# Reading an antibody interface on an S1 domain, mutation by mutation

How does an antibody hold a surface that is greasy and charged at once? This target displays phenylalanine side chains on a small, strand-rich domain, with lysines, arginines and acids close by. A binder has to cover the aromatic rings with nonpolar surface while giving the charged neighbors suitable partners, and a side chain that suits one patch may be wrong a few residues away.

The target is the S1 motif domain of ribonuclease R from *Mycoplasma pneumoniae*, an enzyme that degrades RNA. The structures and outcomes below are all computed, not measured, so experiments could tell a different story.

Target sequence: GQTFHGFISAITSFGIFMRMDENNFDGLIKITSIPEDFFVFEKDRMVLRGKRTNKVFRIGDRLTAKLTEIDTVQKRAILTLV

The binder is an antibody Fv, made of a heavy and a light variable domain. Residues are numbered sequentially along each chain, not by an antibody numbering scheme.

Starting design, heavy and light chains: VH: QVQLVQSGAEVKKPGSSVKVSCKASGGDFGNYAYSWVRQAPGQGLEWMGWIFPATGFANYAQKFQGRVIITADESSNTAYMELNSLKSEDTAVYYCAKEGEIEDDDGGIIFIFGLEIWGQGTMVTVSS VL: DIVLTQTPLSLPVSLGDQASISCRSSQSIKTGSDITALHWYLQKPGQSPKLLIYKTTNRFSGVPDRFSGSGSGTDFTLKISRVEAEDLGVYFCSQMNEDLIVTFGAGTKLELK

Structure prediction before any mutation:
């Protein structure tokens, strides 16, 4: 449940990776946890656009997210946007 | 167009490990998810896990958690699957596969989450 | 994990027949998310699987229009209106759940009588 701050480090078909300032690890924000939309990846611009809401996710954008799962052995974190 | 070329067939003894490689030609290797899927002789398809190479984040099927390690090397455009503590029931063809996408009318990319591009498969035989 | 049950496991046909293959999921497949939709693959003898139908109803590029997918909830169907020799092989349904875990059905072998 802890809140983390960081920036989008990668945009994927499975979601968005956020590089956390607090620990410098990448956590995955699963696309299934982002409010429903028709997501289109504009590959030449490296942005994920929600066509219904016009929400845009771009590499480098600042985000705040809550940690929902962590595996310190595998260095694997799952996050949910706040 | 992306092609996936896998390492050659392997014969292994029980208790050993195998590491199969999957080299992607062309394209943007790090920014797609790659799955490993196996098929025992005469049997169906069994998903093992996927990796996103740019971050190294991997996700595994419960059955293989603890025995499989999926990794990727962006410098060589190669994904790897290592399966440890081999048993005879691990005899199978191991495939790598890249997630699919299509272009919409506006030129954007729609994710389809199907496995579009498949490697040729790698036969791994486990016998004493 | 979501279990996909395909029926029949073997489907003998004559060329020109209509064929119908069922895939039933142990839990409802969400249709409001692109990543949890049901897909179909064809594996011809000696070949890697190929994506045939994505998101329940959509033919992938190059797939002939004699193939159609339908369904919702837990019940999904692949139909071939007129079977051709190149359609013989094993058909698999697959899905990805909200935890990004993929499962496959056991397969349906389409073969000549």
């Amino acid at each position: 449940g802890q809140t983390f701050h960081g920036f989008i480090s990668a945009i994927t078909s499975f979601g968005i990776f956020m590089r956390m300032d607090e620990n410098n690890f990448d956590g995955l924000i699963k696309i299934t946890s982002i409010p429903e939309d028709f997501f289109v990846f504009e590959k030449d611009r490296m942005v994920l656009r929600g066509k219904r809401t016009n929400k845009v996710f771009r590499i480098g954008d600042r985000l705040t997210a809550k940690l929902t799962e962590i595996d310190t052995v595998q260095k694997r974190a799952i996050l949910t946007l706040v | 167009q992306v092609q996936l070329v896998q390492s050659g067939a392997e014969v292994k003894k029980p208790g050993s490990s195998v590491k199969v490689s999957c080299k992607a030609s062309g394209g943007d290797f790090g920014n797609y998810a790659y799955s490993w899927v196996r098929q025992a002789p005469g049997q169906g398809l069994e998903w093992m896990g996927w990796i996103f190479p740019a971050t190294g984040f991997a996700n595994y099927a419960q059955k293989f958690q603890g025995r499989v390690i999926i990794t990727a090397d962006e410098s060589s455009n190669t994904a790897y699957m290592e399966l440890n503590s081999l048993k005879s029931e691990d005899t199978a063809v191991y495939y790598c596969a890249k997630e699919g996408e299509i272009e919409d009318d506006d030129g954007g990319i729609i994710f389809i989450f199907g496995l579009e591009i498949w490697g040729q498969g790698t036969m791994v035989t486990v016998s004493s | 994990d979501i279990v996909l049950t395909q029926t029949p496991l073997s489907l003998p046909v004559s060329l020109g027949d209509q064929a119908s293959i069922s895939c039933r999921s142990s839990q409802s497949i969400k249709t409001g998310s692109d990543i949890t939709a049901l897909h179909w693959y064809l594996q011809k003898p000696g070949q890697s699987p190929k994506l045939l139908i994505y998101k329940t109803t959509n033919r992938f590029s190059g797939v002939p229009d004699r193939f159609s997918g339908s369904g919702s909830g837990t019940d999904f169907t692949l139909k071939i209106s007129r079977v051709e020799a190149e359609d013989l092989g094993v058909y698999f349904c697959s899905q990805m759940n909200e935890d990004l875990i993929v499962t496959f059905g056991a397969g349906t072998k389409l073969e000549l009588k």

Each design below is compared with the current lead, the best design up to that point. Mutations are carried forward only when their design becomes the new lead.

## Heavy Y32G and light L100E

What happens when two binder loops change together? In CDR-H1, heavy Tyr32 sits only loosely near target Lys43, and Y32G removes its ring. In CDR-L3, light Leu100 rests against target Phe14 and Lys30, and L100E replaces it with an acid.

The predicted effect is strongly negative, and the starting design remains the current lead. The model gives no reliable placement for this pair, so its new contacts cannot be read. A charged glutamate is probably a poor replacement for leucine beside Phe14, even with Lys30 nearby, but the two mutations are not separated.

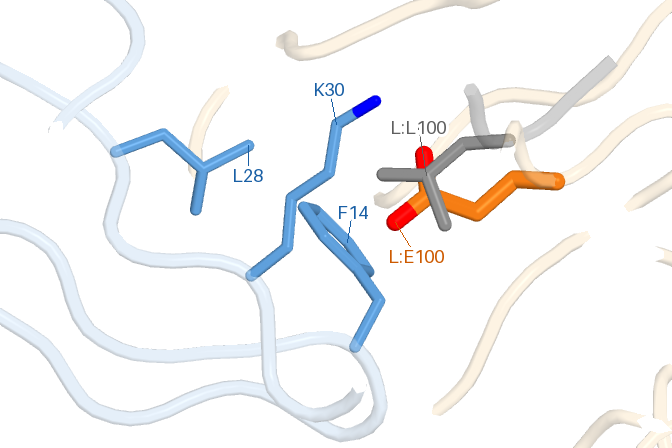
Close-up of light L100E with target residues Phe14, Leu28 and Lys30; the old side chain is gray, the new one orange and the target blue. These views use one predicted model apiece and draw its polar contacts as dashes; the text counts only contacts that most of the models share.

## Light S33R and light L100V

Can the light chain take a large basic residue in CDR-L1 and a smaller nonpolar one in CDR-L3? Light Ser33 has only slight contact with target Thr32 and Glu36 before S33R. Light Leu100 again starts against Phe14 and Lys30 before L100V.

This design ranks far lower, and the lead is unchanged. Arg33 now lies against Glu36 but also comes near Arg52, a like charge. Val100 keeps Phe14 and loses Lys30, while neighboring light-chain contacts with Ile31 and Thr32 disappear. Valine's smaller size may leave part of the leucine's surface unfilled, though Arg33 could equally be responsible.

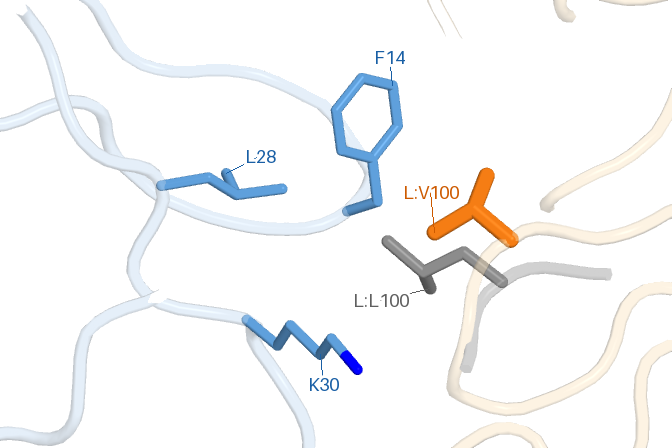
Close-up of light L100V with target residues Phe14, Leu28 and Lys30.

## Heavy T55V, heavy N59E and light E98D

What if a polar residue turns nonpolar, a neutral one turns acidic, and an acid gets shorter? In CDR-H2, heavy Thr55 touches target Phe17 and Asp26, and heavy Asn59 hydrogen-bonds to Arg76. In CDR-L3, the backbone of light Glu98 hydrogen-bonds to Lys30 and Thr32.

The trio is favored by the calculation, and all three mutations are carried forward in the new lead. Val55 stays on Phe17, Glu59 is only loosely near Arg76, and Asp98 keeps its backbone bond to Thr32 while also resting against that residue. Nonpolar valine plausibly suits the Phe17 ring, but the gain belongs to the set rather than to any one member.

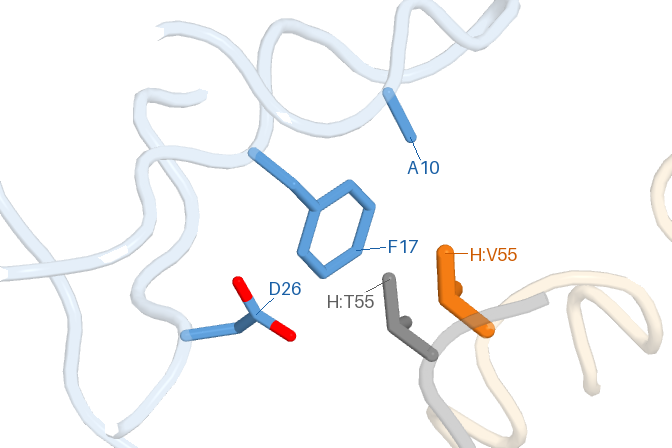
Close-up of heavy T55V with target residues Ala10, Phe17 and Asp26.

## Heavy F52K and heavy V55I

How does CDR-H2 respond to a lysine and a slightly larger nonpolar residue? Heavy Phe52 lies against target Thr12, and heavy Val55 against Phe17. The mutations are F52K and V55I.

The pair is predicted to be highly deleterious, so the lead keeps Phe52 and Val55. No trustworthy arrangement emerges from the model, which leaves the new contacts unknown. Trading an aromatic ring for a flexible positive charge is the likelier problem, but V55I cannot be cleared or blamed from this design.

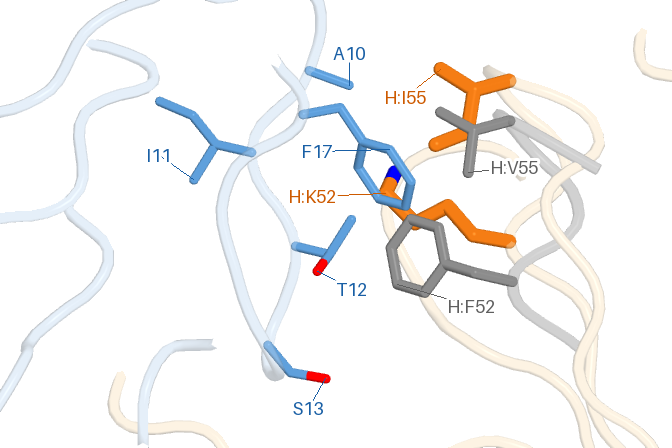
Close-up of heavy F52K and heavy V55I with target residues Ala10, Ile11, Thr12, Ser13 and Phe17.

## Heavy F111Y and light G32Y

What does a tyrosine bring to each chain? Heavy Phe111, in CDR-H3, touches target Ser13 and Phe41 before F111Y. Light Gly32, in CDR-L1, has only a slight contact with Glu36 before G32Y.

The design comes out ahead in the prediction, and both tyrosines join the current lead. Heavy Tyr111 rests on Ser13 and Phe14. Light Tyr32 covers Ile31 and Thr32, and its side chain hydrogen-bonds to the backbone of Phe39; light Ile35 also gains contact with Phe38. Tyrosine offers both an aromatic face and a polar group, which may suit this mixed surface, although the two changes are not tested apart.

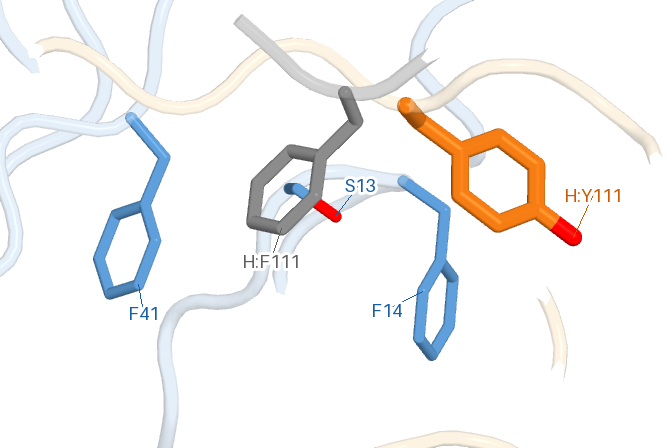
Close-up of heavy F111Y with target residues Ser13, Phe14 and Phe41.

## Heavy G108T and heavy I112A

Does CDR-H3 tolerate a bulkier residue at one position and a smaller one nearby? Heavy Gly108 only grazes target Val40 and Phe41, while heavy Ile112 has no steady target contact. The mutations are G108T and I112A.

This design ranks lower, and neither mutation is kept. Thr108 gains contact with Val40, and Ala112, like the isoleucine, touches nothing steadily. The pose shifts, however: heavy Ala33 leaves Phe14, heavy Trp50 leaves Leu28, and the backbone bond from heavy Ala58 to Arg76 is lost. A local contact probably cannot repay those losses, even with new polar contacts elsewhere.

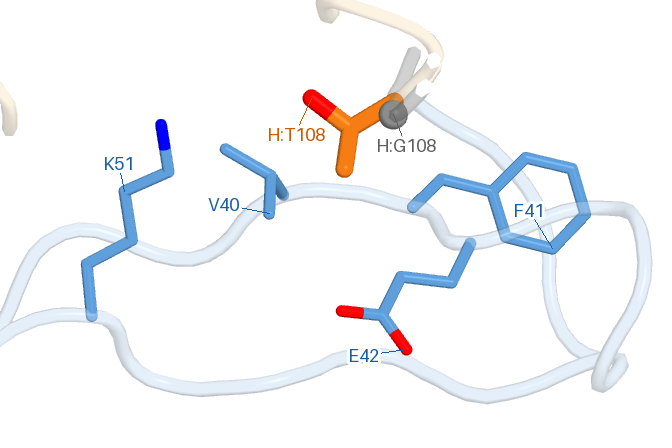
Close-up of heavy G108T with target residues Val40, Phe41, Glu42 and Lys51.

## Heavy F52L, heavy F57V and heavy D104A

Can smaller nonpolar residues stand in for two CDR-H2 rings? Heavy Phe52 now touches target Thr12, Phe14 and Phe17. Heavy Phe57 covers Phe17, Leu28, Arg76, Ala77 and Ile78. Alongside F52L and F57V, D104A changes a CDR-H3 acid that has only slight contact with Val40.

The predicted effect is negative by a wide margin, and the lead stands. Leu52 loses Phe17, and Val57 retains only Phe17 and Arg76. Ala104 gains Val40, but the pose shifts and heavy Glu59 gives up a salt bridge with Lys30. The smaller side chains likely cover too little of the surface, though D104A adds uncertainty.

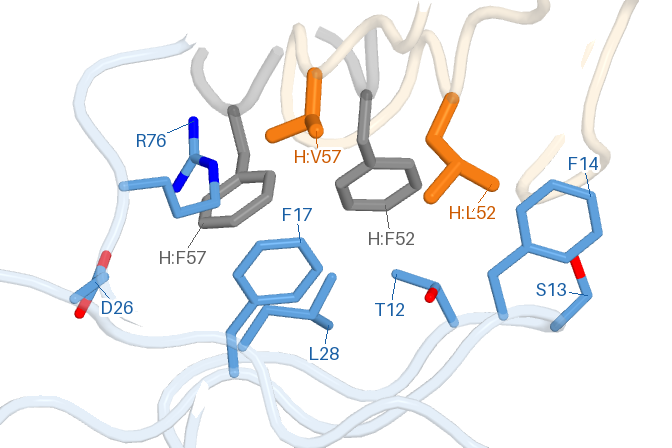
Close-up of heavy F57V and heavy F52L with target residues Thr12, Ser13, Phe14, Phe17, Asp26, Leu28 and Arg76.

## Heavy F52W and heavy F113L

If a ring matters, would a larger one do, and could another ring become leucine? Heavy Phe52 touches Thr12, Phe14 and Phe17 before F52W. Heavy Phe113, in CDR-H3, rests on target Ile31 and Thr32 before F113L.

The calculation strongly disfavors the pair, and both phenylalanines stay. Trp52 keeps all three contacts, but Leu113 has no steady one. The pose also shifts, with heavy Glu101 exchanging its hydrogen bond to Ser13 for a salt bridge with Lys43. Loss of the aromatic contact at 113 is a reasonable suspect, yet the larger ring at 52 may contribute.

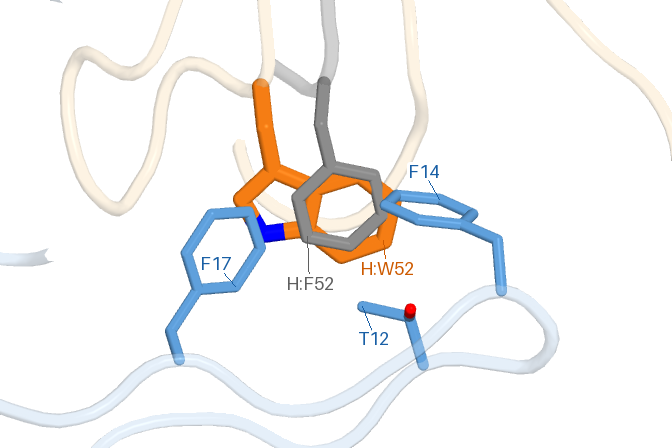
Close-up of heavy F52W with target residues Thr12, Phe14 and Phe17.

## Heavy D28Q and heavy F52D

What if one acid is neutralized and another appears amid phenylalanines? Heavy Asp28, in CDR-H1, forms a salt bridge with target Lys43 before D28Q. Heavy Phe52 sits on Thr12, Phe14 and Phe17 before F52D.

This combination falls far behind in the prediction, leaving the lead as it was. Gln28 has no steady contact, Asp52 touches only Phe14, and the pose shifts. Losing a charge partner for Lys43 and placing a charge among aromatic rings are both plausible costs, inseparable here.

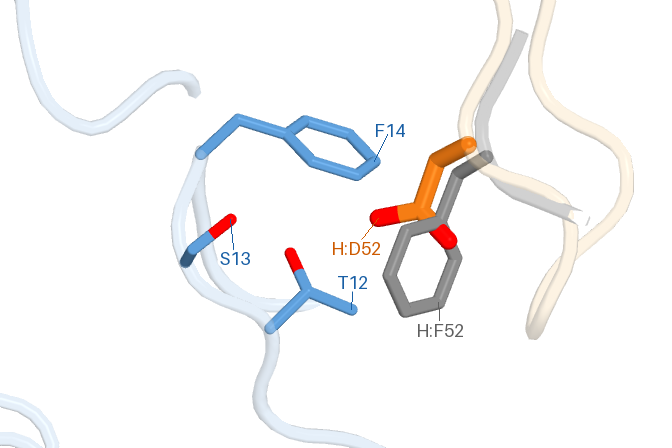
Close-up of heavy F52D with target residues Thr12, Ser13 and Phe14, the old binder laid onto the new pose.

## Heavy D28W and light D98M

Could nonpolar bulk replace acids on both chains? Heavy Asp28 has its salt bridge with Lys43 before D28W. Light Asp98 touches Thr32 and hydrogen-bonds to it through its backbone before D98M.

The design is disfavored by the calculation, and both aspartates are retained. Trp28 finds no steady contact, whereas Met98 preserves both contacts with Thr32. Heavy Glu101 takes over the salt bridge with Lys43 but gives up Ser13, and heavy Phe113 loses Thr32. The missing acid at 28 may force that exchange; the contacts at 98 reveal no cost of their own.

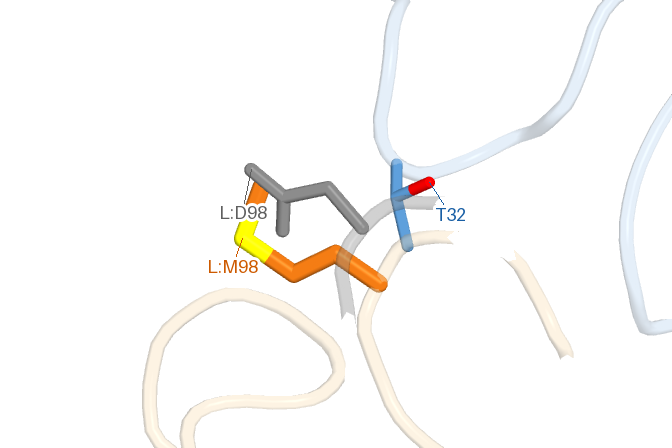
Close-up of light D98M with target residue Thr32.

## Heavy A58Y, heavy E101R and light D34E

How do a large side chain, a reversed charge and a longer acid fare together? Heavy Ala58 makes a backbone hydrogen bond to target Arg76. Heavy Glu101 touches Ser13 and hydrogen-bonds to it. Light Asp34, in CDR-L1, forms a salt bridge with Arg52. The mutations are A58Y, E101R and D34E.

The trio is predicted to be strongly deleterious, and none of it is adopted. Tyr58 keeps the backbone bond and adds contact and a hydrogen bond with Gln74. Yet Arg101 has no steady contact, and Glu34 is only loosely near Phe39. The pose shifts, and the lost polar partners probably outweigh the gain at 58.

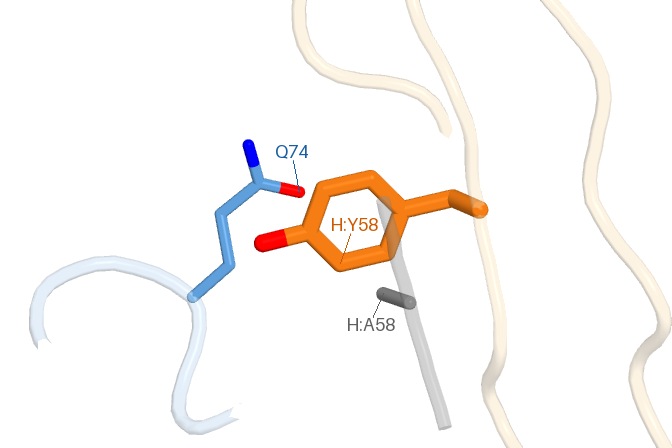
Close-up of heavy A58Y with target residue Gln74.

## Heavy E116D and light S33D

Is a shorter acid in CDR-H3 compatible with a new acid in CDR-L1? Heavy Glu116 has no steady target contact. The side chain of light Ser33 now hydrogen-bonds to the backbone of target Asp37 and rests on Phe38. The mutations are E116D and S33D.

The pair ranks much lower, so the lead does not change. Asp116 still touches nothing steadily. Asp33 keeps Phe38 but loses the bond to Asp37, and heavy Glu59 loses its salt bridge with Lys30. A negative charge near acidic Asp37 may be unwelcome, but E116D is not excluded as a cause.

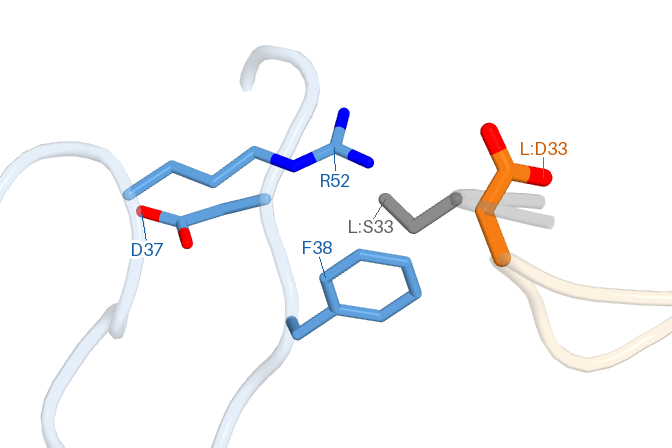
Close-up of light S33D with target residues Asp37, Phe38 and Arg52.

## Heavy Y32H and heavy I110T

Can two positions in the heavy chain become more polar? Heavy Tyr32 has no steady target contact in the current lead. Heavy Ile110, in CDR-H3, touches target Phe38 and Val40. The mutations are Y32H and I110T.

The pair is predicted to be beneficial, and both mutations enter the new lead. His32 still lacks a steady contact, and Thr110 touches the same two residues as isoleucine did. The contacts therefore do not explain the improvement, nor show which mutation matters more.

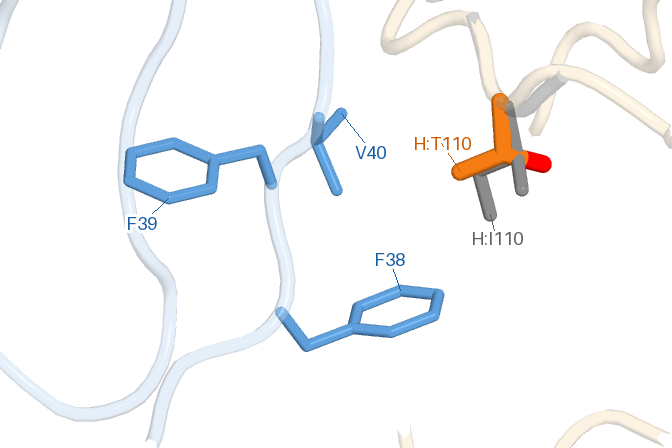
Close-up of heavy I110T with target residues Phe38, Phe39 and Val40.

## Heavy T110M and heavy F113V

What if the new threonine becomes a long nonpolar residue while a nearby ring becomes valine? Heavy Thr110 touches Phe38 and Val40 before T110M. Heavy Phe113 touches Ile31 and Thr32 before F113V.

The prediction places this design far behind, and the lead keeps Thr110 and Phe113. Met110 moves to Phe41 and Lys43, with a backbone-to-backbone hydrogen bond to Phe41, while Val113 has no steady contact. Heavy Ile109 loses its own bond and contact with Phe41 as the pose shifts. Valine is probably too small to replace the ring at 113, but the shift may owe as much to methionine.

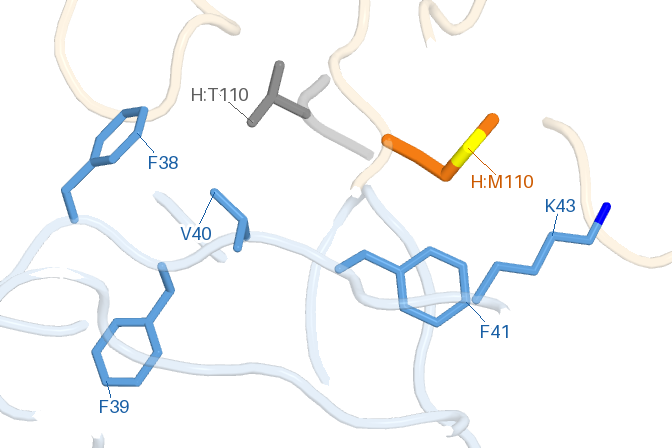
Close-up of heavy T110M with target residues Phe38, Phe39, Val40, Phe41 and Lys43.

## Heavy F57Y, heavy F113V and light D99T

Does a ring with a hydroxyl work at 57 when two other contacts change as well? Heavy Phe57 covers Phe17, Asp26, Leu28, Arg76, Ala77 and Ile78. Heavy Phe113 touches Ile31 and Thr32, and the backbone of light Asp99 hydrogen-bonds to Lys30. The mutations are F57Y, F113V and D99T.

The predicted effect is negative and large, and the lead is untouched. Tyr57 keeps only Phe17, Leu28 and Arg76; Val113 has no steady contact, and Thr99 stays only loosely near Lys30. Heavy Glu59 switches its salt bridge from Lys30 to Arg76 as the pose shifts. The added polarity at 57 may fit poorly in a largely nonpolar patch, but the shared losses prevent a firm verdict.

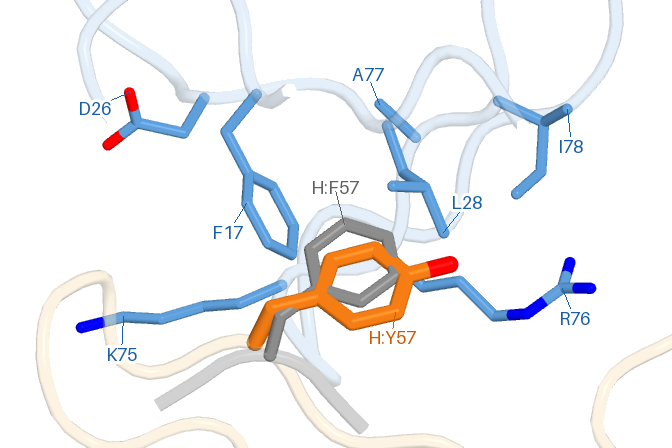
Close-up of heavy F57Y with target residues Phe17, Asp26, Leu28, Lys75, Arg76, Ala77 and Ile78.

## The overall best design

The best design is the lead established with heavy Y32H and I110T. It also carries heavy T55V, N59E and F111Y, and light G32Y and E98D. It ranks far above the starting design in the prediction, and its modelled interface is confident.

Final design, heavy and light chains: VH: QVQLVQSGAEVKKPGSSVKVSCKASGGDFGNHAYSWVRQAPGQGLEWMGWIFPAVGFAEYAQKFQGRVIITADESSNTAYMELNSLKSEDTAVYYCAKEGEIEDDDGGITYIFGLEIWGQGTMVTVSS VL: DIVLTQTPLSLPVSLGDQASISCRSSQSIKTYSDITALHWYLQKPGQSPKLLIYKTTNRFSGVPDRFSGSGSGTDFTLKISRVEAEDLGVYFCSQMNDDLIVTFGAGTKLELK

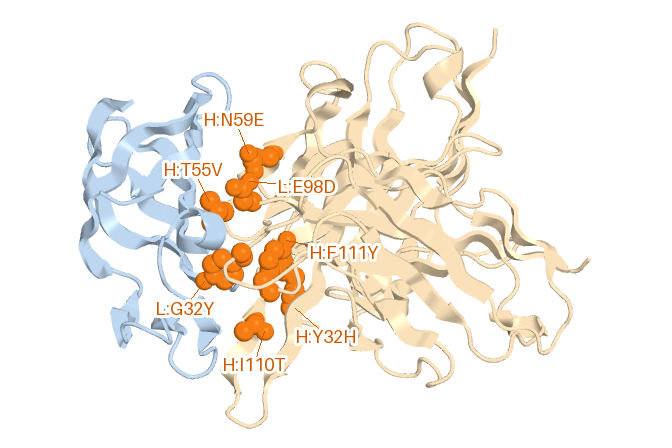
The whole final complex, with the target pale blue, the binder pale orange and the side chains that differ from the start shown as orange spheres.

## What this target wants from a binder

The predictions favor a nonpolar, largely aromatic heavy-chain core. Phe52 meets Thr12, Phe14 and Phe17, and every replacement tried there (lysine, leucine, tryptophan, aspartate) belongs to a design that ranks far lower. Phe57 covers the patch from Phe17 to Ile78, and neither valine nor tyrosine keeps all its contacts. Phe113 reaches Ile31 and Thr32, and leucine and valine both lose them. Since these mutations always come in combinations, the case for each ring is strong but not isolated. Val55 is a sensible nonpolar partner for Phe17.

Around that core, the predictions favor acids opposite bases: heavy Asp28 with Lys43 and heavy Glu59 with Lys30. Heavy Glu101 instead serves Ser13. Tyrosine appears useful at heavy 111 and light 32, where it meets mixed surfaces, and threonine is accepted at heavy 110. On the light chain, Leu100 suits Phe14 and Lys30 better than the glutamate or valine tried, as far as paired mutations can show. Small, neutral Ser33 seems preferable to either charge.

What should be avoided? The predictions speak against charges among the phenylalanines, shrinking the core rings, and removing acids that face lysines. They also caution against judging a mutation by one new contact: several designs gain a local touch while the wider pose shifts and ranks lower.